Interviewer: The starting design is a 63-residue minibinder: QQQQLINLIYYLFQKSRKAAEELFEQLRQAGLADSPEFERFFREMMEGHERRERRLRAARKQQ

Its target is a carboxypeptidase regulatory-like domain-containing protein from Flavobacteriaceae, or possibly one domain of it: MMKKLILLLCLALVSCDFNDGSNDDDLVCTAQFVYGLVVTVKDASTGEDLEGVTITAIDGEYEETLMESGPGPVVYLGAGERPGNYTLTIQKEGFQTIVSTFINVTADVCHVVPQELSFNLQPN

Structure prediction before any mutation:
Amino acid sequence: MMKKLILLLCLALVSCDFNDGSNDDDLVCTAQFVYGLVVTVKDASTGEDLEGVTITAIDGEYEETLMESGPGPVVYLGAGERPGNYTLTIQKEGFQTIVSTFINVTADVCHVVPQELSFNLQPN
Amino acid sequence: QQQQLINLIYYLFQKSRKAAEELFEQLRQAGLADSPEFERFFREMMEGHERRERRLRAARKQQ
């Protein structure tokens, strides 16, 4: 049952609409859901990617926790189609916390422009 | 795998909100989308779509 649902969804992707851009406004957008924050976190002592990191993004009163995507390579994703001026707090037990400078996520009319970032956490 | 599913659901939402809602409900009934992660994902897609629509409307006014 579940495998048939997934296969049907995959077939829909293969036959997908290419977003015909022939409209009068010349505004053509892909259907992709784009994350504005794409974050990698490494152990400063080993250089290896860290799992289980909590990354909180704040833009004024807006707050979200980035989603860990993995297994490897592990990345943390947020600001999905949401432009803003973010500050990140990067935390993991056993490591010193990092608070970032402002990270500006801009958008064109269709999608946010991804900001790819890497942080090194220092062990305690 | 999760990113591919996100893109597909977002694509369907842009074509038909009802189709995306029905697909999400079918996934939930099948046990694939009954987690807080999928609920958050669906909410983020709805909000992202609305923000994109506002940007498109604003761009048309500048034409």
């Amino acid at each position: 049952m579940m495998k048939k649902l997934i296969l049907l969804l995959c077939l829909a992707l293969v036959s997908c609409d290419f977003n015909d851009g022939s409209n009068d406004d010349d505004l053509v957008c892909t259907a992709q859901f784009v994350y504005g924050l794409v974050v990698t976190v490494k152990d400063a002592s080993t250089g290896e990617d860290l799992e289980g990191v909590t990354i909180t993004a704040i833009d004024g009163e807006y707050e979200e926790t980035l989603m860990e995507s993995g297994p490897g390579p592990v990345v943390y994703l947020g600001a999905g189609e949401r432009p803003g001026n973010y500050t990140l707090t990067i935390q993991k037990e056993g490591f010193q916390t990092i608070v970032s400078t402002f990270i500006n996520v801009t958008a064109d009319v269709c999608h946010v422009v991804p900001q790819e970032l890497s942080f090194n956490l220092q062990p305690n | 795998q999760q990113q591919q599913l996100i893109n597909l659901i977002y694509y369907l939402f842009q074509k038909s909100r009802k189709a995306a809602e029905e697909l999400f409900e079918q996934l939930r009934q099948a046990g694939l989308a009954d987690s807080p992660e999928f609920e958050r994902f669906f909410r983020e897609m709805m909000e992202g779509h609305e923000r994109r629509e506002r940007r498109l409307r604003a761009a048309r006014k500048q034409q």

How does the binder sit?

Designer: It has no reliable placement on the target. All structures and shifts in binding here come from computation, not measurement.

Interviewer: Does Glu44Met reduce the binder's affinity?

Designer: No, predicted affinity rises sharply, and this becomes the working design. The binder settles into place with Met44, on helix 3, against target Phe33. That aromatic ring probably suits a flexible, nonpolar neighbor better than a charged one.

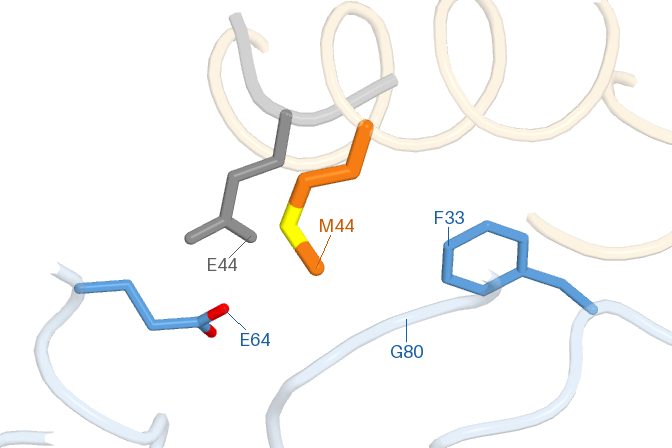
Glu44Met, with the old side chain gray, the new one orange, and target Phe33, Glu64 and Gly80 blue. Each close-up shows one of several predicted models, with close polar atoms joined by dashes; the description keeps to bonds found in a majority of the models.

Interviewer: Can I order Phe41Leu without worrying about losing binding?

Designer: Yes, binding should improve, so it stays. On helix 3, phenylalanine touches target Tyr35 and Met67, while leucine keeps only Met67. Binder Gln3 also loses Tyr35, so the contacts don't explain the gain.

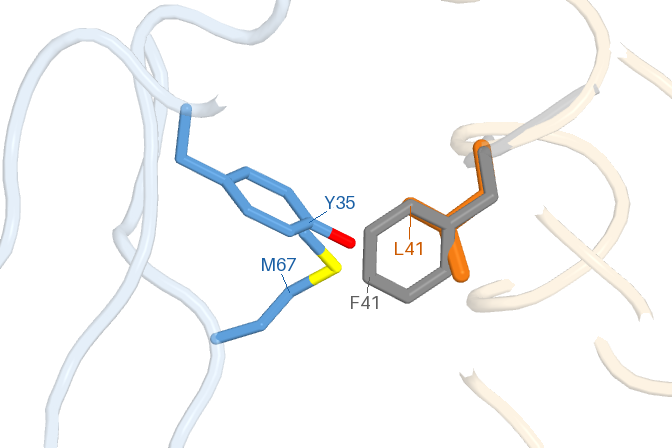
Phe41Leu near target Tyr35 and Met67, with the old binder overlaid on the new pose.

Interviewer: With Tyr10Trp, would the complex be more or less stable?

Designer: Less stable, by prediction, so tyrosine stays. On helix 1, tryptophan keeps contact with target Gln32, Phe33 and Glu81, adding Ala31 and a hydrogen bond to Gln32's backbone. However, binder Ala59 loses target Val109, which may offset those gains.

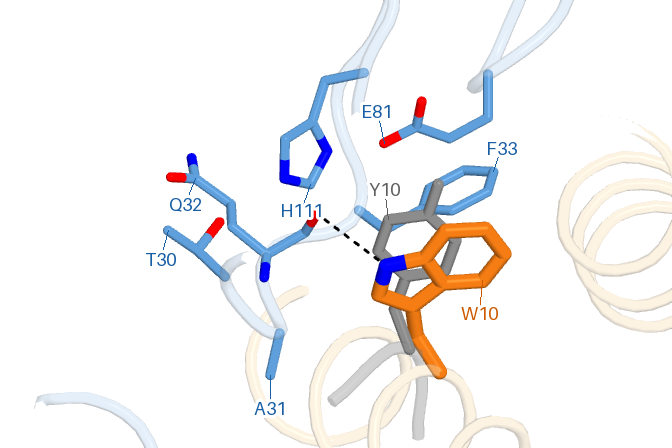
Tyr10Trp beside target Ala31, Gln32, Phe33 and Glu81.

Interviewer: What does Arg55Trp do to affinity?

Designer: It greatly lowers predicted affinity. Arg55, on helix 3, lies against target Ala107 and Val109 and hydrogen-bonds to the backbone of Asp108 and Val109. Tryptophan probably cannot reproduce those bonds, and the binder's placement becomes uncertain.

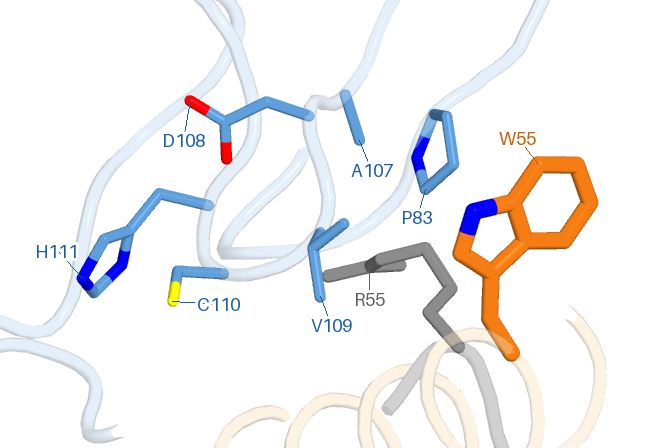
Arg55Trp overlaid on the earlier pose, near target Ala107, Asp108 and Val109.

Interviewer: What would you expect Tyr10Trp + Tyr11Glu + Leu56Lys to do to binding?

Designer: Probably weaken it. Trp10 again bonds to target Gln32's backbone, but Glu11 loses target Cys16, and Lys56, on helix 3, loses target Leu27 and Cys29 while keeping Val109. Binder Gln14's bond to target Thr30 also goes.

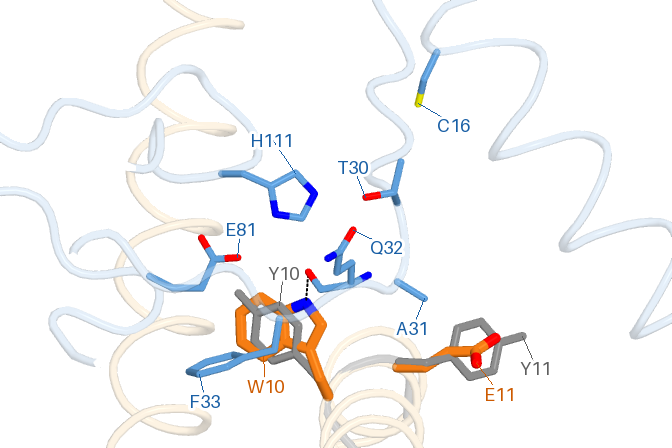
Tyr10Trp + Tyr11Glu near target Cys16, Ala31, Gln32 and Phe33.

Interviewer: Does Tyr11Leu reduce affinity?

Designer: No, predicted affinity seems steady, and the working design keeps tyrosine. Leucine at this helix 1 position retains target Ala31 but loses Cys16, and binder Gln14 loses its bond to target Thr30. Those two contacts appear dispensable here.

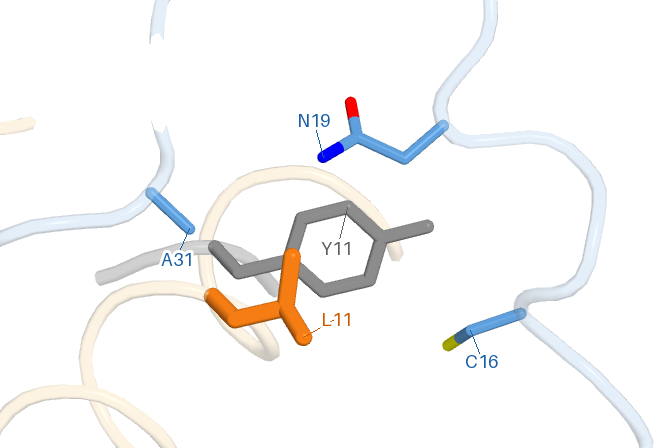
Tyr11Leu with target Cys16, Asn19 and Ala31.

Interviewer: Can I order Tyr10Glu without risking binding?

Designer: No, binding is expected to drop steeply, with no dependable pose left. The change removes the ring lying against target Gln32, Phe33 and Glu81, and its negative charge may repel Glu81.

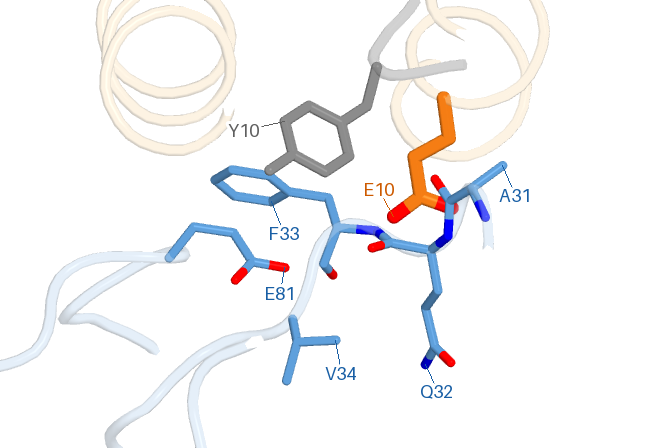
Tyr10Glu overlaid on the earlier pose, near target Gln32, Phe33 and Glu81.

Interviewer: Would Tyr10Met make the complex more or less stable?

Designer: Far less stable in the prediction, again without a settled placement. Nonpolar character alone seems insufficient: the target surface around Phe33 probably needs a broad, flat ring at this position.

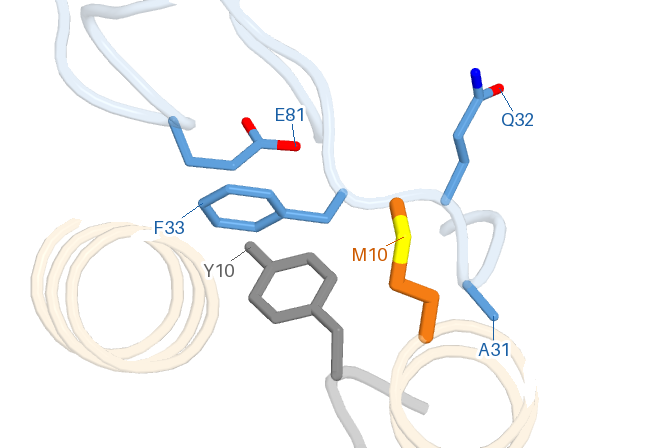
Tyr10Met overlaid on the earlier pose, near target Gln32, Phe33 and Glu81.

Interviewer: What does Tyr10Trp + Phe24Tyr + Leu56Lys do to affinity?

Designer: It raises predicted affinity, and all three enter the working design. Trp10 adds the bond to target Gln32's backbone. Lys56 keeps target Leu27 and Val109 but loses Cys29, which binder Gln14 now touches. Position 24, on helix 2, makes no lasting contact either way. Tryptophan alone fares worse, and this round cannot credit any single change.

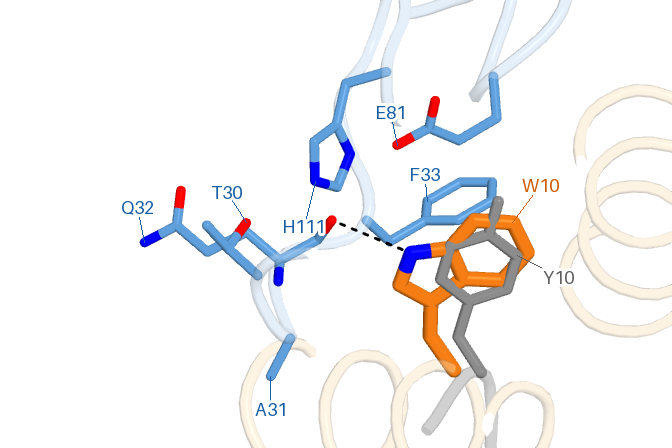
Tyr10Trp among target Gln32, Phe33 and Glu81.

Interviewer: What would you expect from Leu8Glu + Tyr11Glu + Gln29Glu?

Designer: Much weaker predicted binding. Glu8 loses a glancing contact with target Leu13, Glu11 keeps target Ala31, and binder position 29 stays out of the interface. The binder shifts, and its Leu41 loses target Tyr35. Added negative charge may suit this acidic target poorly.

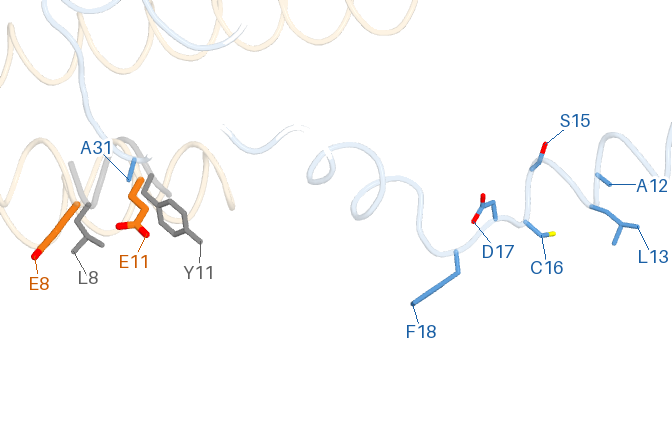
Leu8Glu + Tyr11Glu near target Leu13, Cys16, Asp17 and Ala31.

Interviewer: Does Met44Thr reduce affinity?

Designer: Yes, predicted affinity falls sharply. Met44 now only brushes target Phe33, Met67 and nearby residues. Threonine still grazes Phe33, but the binder moves and its Leu41 loses target Tyr35 and Met67. A short, polar side chain probably fills this space poorly.

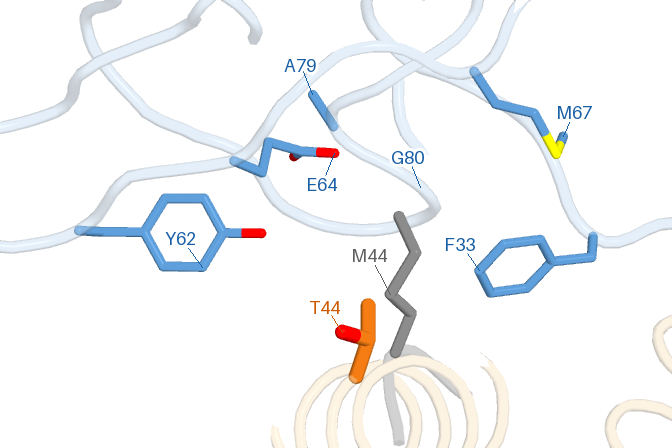
Met44Thr with target Phe33, Tyr62, Met67 and Gly80.

Interviewer: Can I order Gln14Phe without losing binding?

Designer: No, expect a large drop. Gln14, on helix 1, hydrogen-bonds to the backbone of target Cys29 and Thr30. Phenylalanine rests on both and on Ala31, but cannot make those bonds. Binder Trp10 gains a bond to target Ala31, while binder Asn7 loses one to target Phe33. The extra packing apparently doesn't compensate.

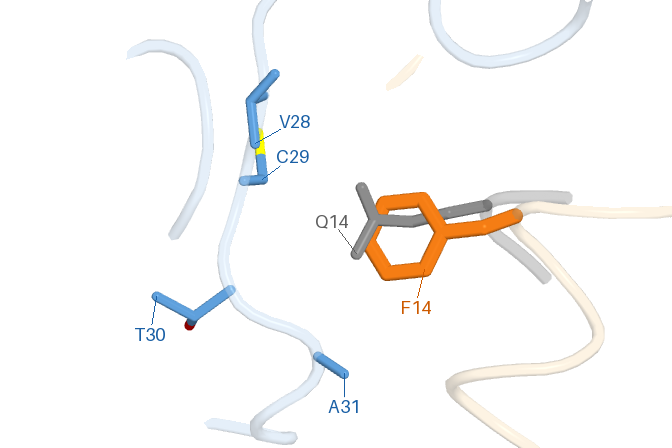
Gln14Phe beside target Cys29, Thr30 and Ala31.

Interviewer: With Gln14Tyr + Ala30Met + Met44Ile, is the complex more or less stable?

Designer: Much less stable, as modelled. Tyr14 keeps the bond to target Cys29 but loses Thr30, Met30 newly grazes target Leu5, and Ile44 no longer reaches target Met67. The binder shifts, its Arg40 gaining target Glu64 and its Leu41 losing target Tyr35 and Met67. The individual effects cannot be separated.

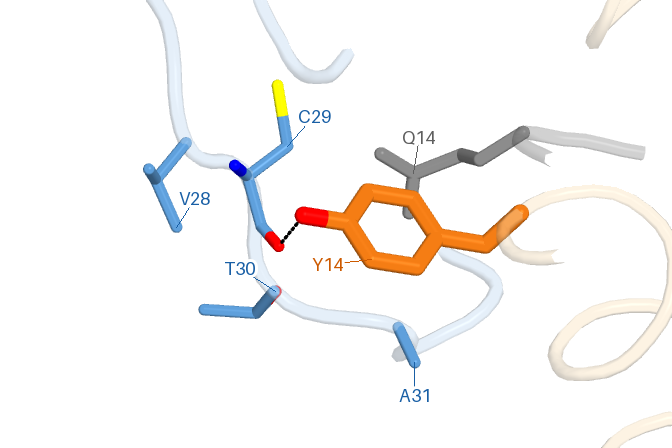
Gln14Tyr beside target Cys29, Thr30 and Ala31.

Interviewer: What does Leu41Ile do to affinity?

Designer: It raises predicted affinity and joins the working design. Isoleucine keeps target Met67 and gives up Tyr35, while binder Met44 now rests fully against target Phe33 and Met67. The different branching may help that methionine settle.

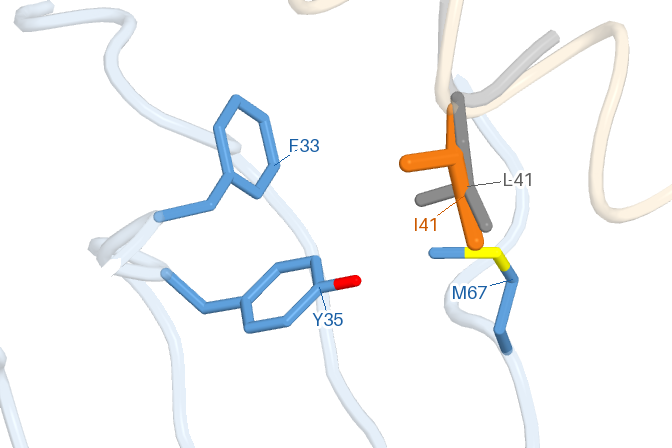
Leu41Ile with target Phe33, Tyr35 and Met67.

Interviewer: What would you expect from Ile41Glu + Met45Gln + Arg51Met?

Designer: Far weaker predicted binding, with no clear placement. Ile41 and Met45 cover target Met67 and Phe33 respectively, where polar replacements probably fit badly. Removing Arg51 might ease repulsion from target Arg82, which it touches, but this round cannot show that.

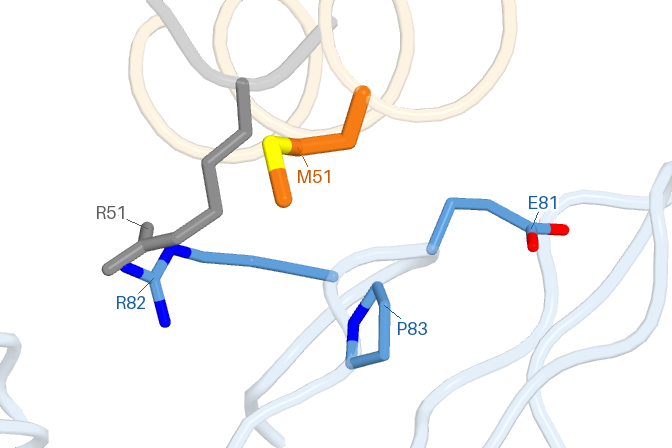
Arg51Met near target Glu81, Arg82 and Pro83.

Interviewer: Does Lys56Glu reduce affinity?

Designer: Yes, modelled affinity drops greatly. Lysine bonds to target Leu27's backbone and touches Val109, whereas glutamate holds no lasting contact, perhaps repelled by the target's aspartates. The binder moves, and its Gln14 and Arg55 lose their bonds to target Cys29 and Val109.

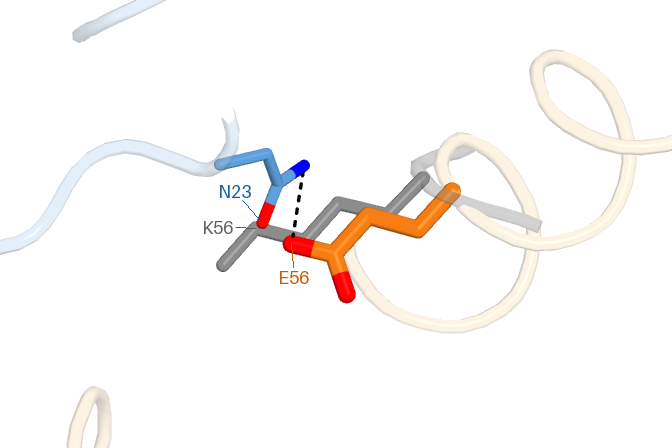
Lys56Glu near target Asn23, with the old binder overlaid on the new pose.

Interviewer: Can I order Gln14Arg without worrying about binding?

Designer: No, binding is predicted to fall steeply. Arginine keeps the backbone bond to target Cys29 and adds one to Thr30, but the binder repositions. Its Met44 loses target Phe33, and its Arg55 and Lys56 lose contacts with target Val109. The longer side chain may bond locally at the wider interface's expense.

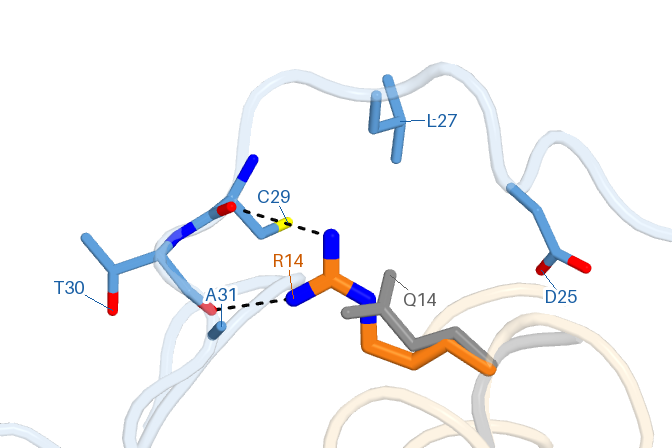
Gln14Arg near target Cys29 and Thr30, with the old binder overlaid on the new pose.

Interviewer: Would Gln14Met + Met45Phe + Gln63Asn make the complex more or less stable?

Designer: Far less stable by prediction, with no trustworthy pose. Met14 lacks the amide that bonds to target Cys29, and Phe45 may crowd target Phe33 where methionine fits. Gln63, at the binder's tip, has no regular contact to lose. No one change can take the blame.

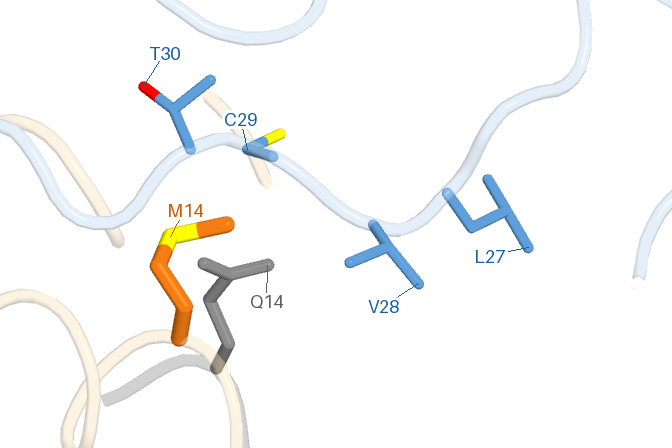
Gln14Met overlaid on the earlier pose, near target Leu27, Cys29 and Thr30.

Interviewer: Which design comes out best?

Designer: The one carrying Tyr10Trp + Phe24Tyr + Phe41Ile + Glu44Met + Leu56Lys, with a confidently modelled interface and far better predicted binding than the start: QQQQLINLIWYLFQKSRKAAEELYEQLRQAGLADSPEFERIFRMMMEGHERRERRKRAARKQQ

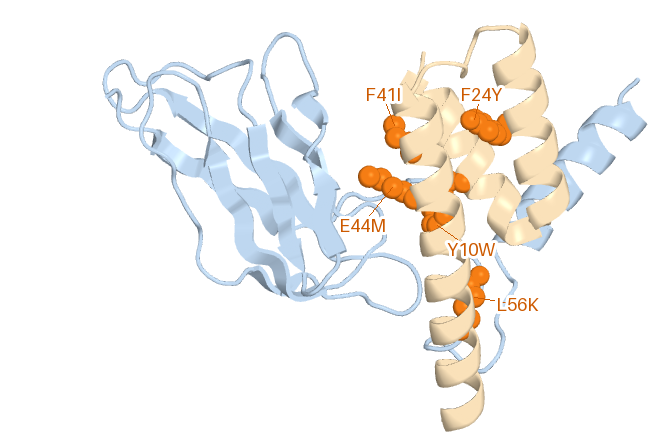
The final complex, with the target pale blue, the binder pale orange and side chains that differ from the start as orange spheres.

Interviewer: What does this target want from a binder?

Designer: The predictions favor nonpolar cover over target Phe33 and Met67, supplied by binder Ile6, Ile41, Met44 and Met45. Position 44 does best with flexible methionine, and position 41 prefers isoleucine to leucine or phenylalanine. Binder position 10 needs an aromatic ring, while position 11 tolerates leucine.

Around that patch, they favor hydrogen bonds to the target's loop backbone: binder Asn7 to Phe33, Trp10 to Gln32, Gln14 to Cys29, Arg55 to Asp108 and Val109, and Lys56 to Leu27. Binder Arg40 adds a salt bridge with target Glu64.

They disfavor glutamate at binder positions 10, 44 and 56, threonine at 44, tryptophan at 55, and phenylalanine or arginine at 14. Extra local contacts seem to count for little when the rest of the interface loosens.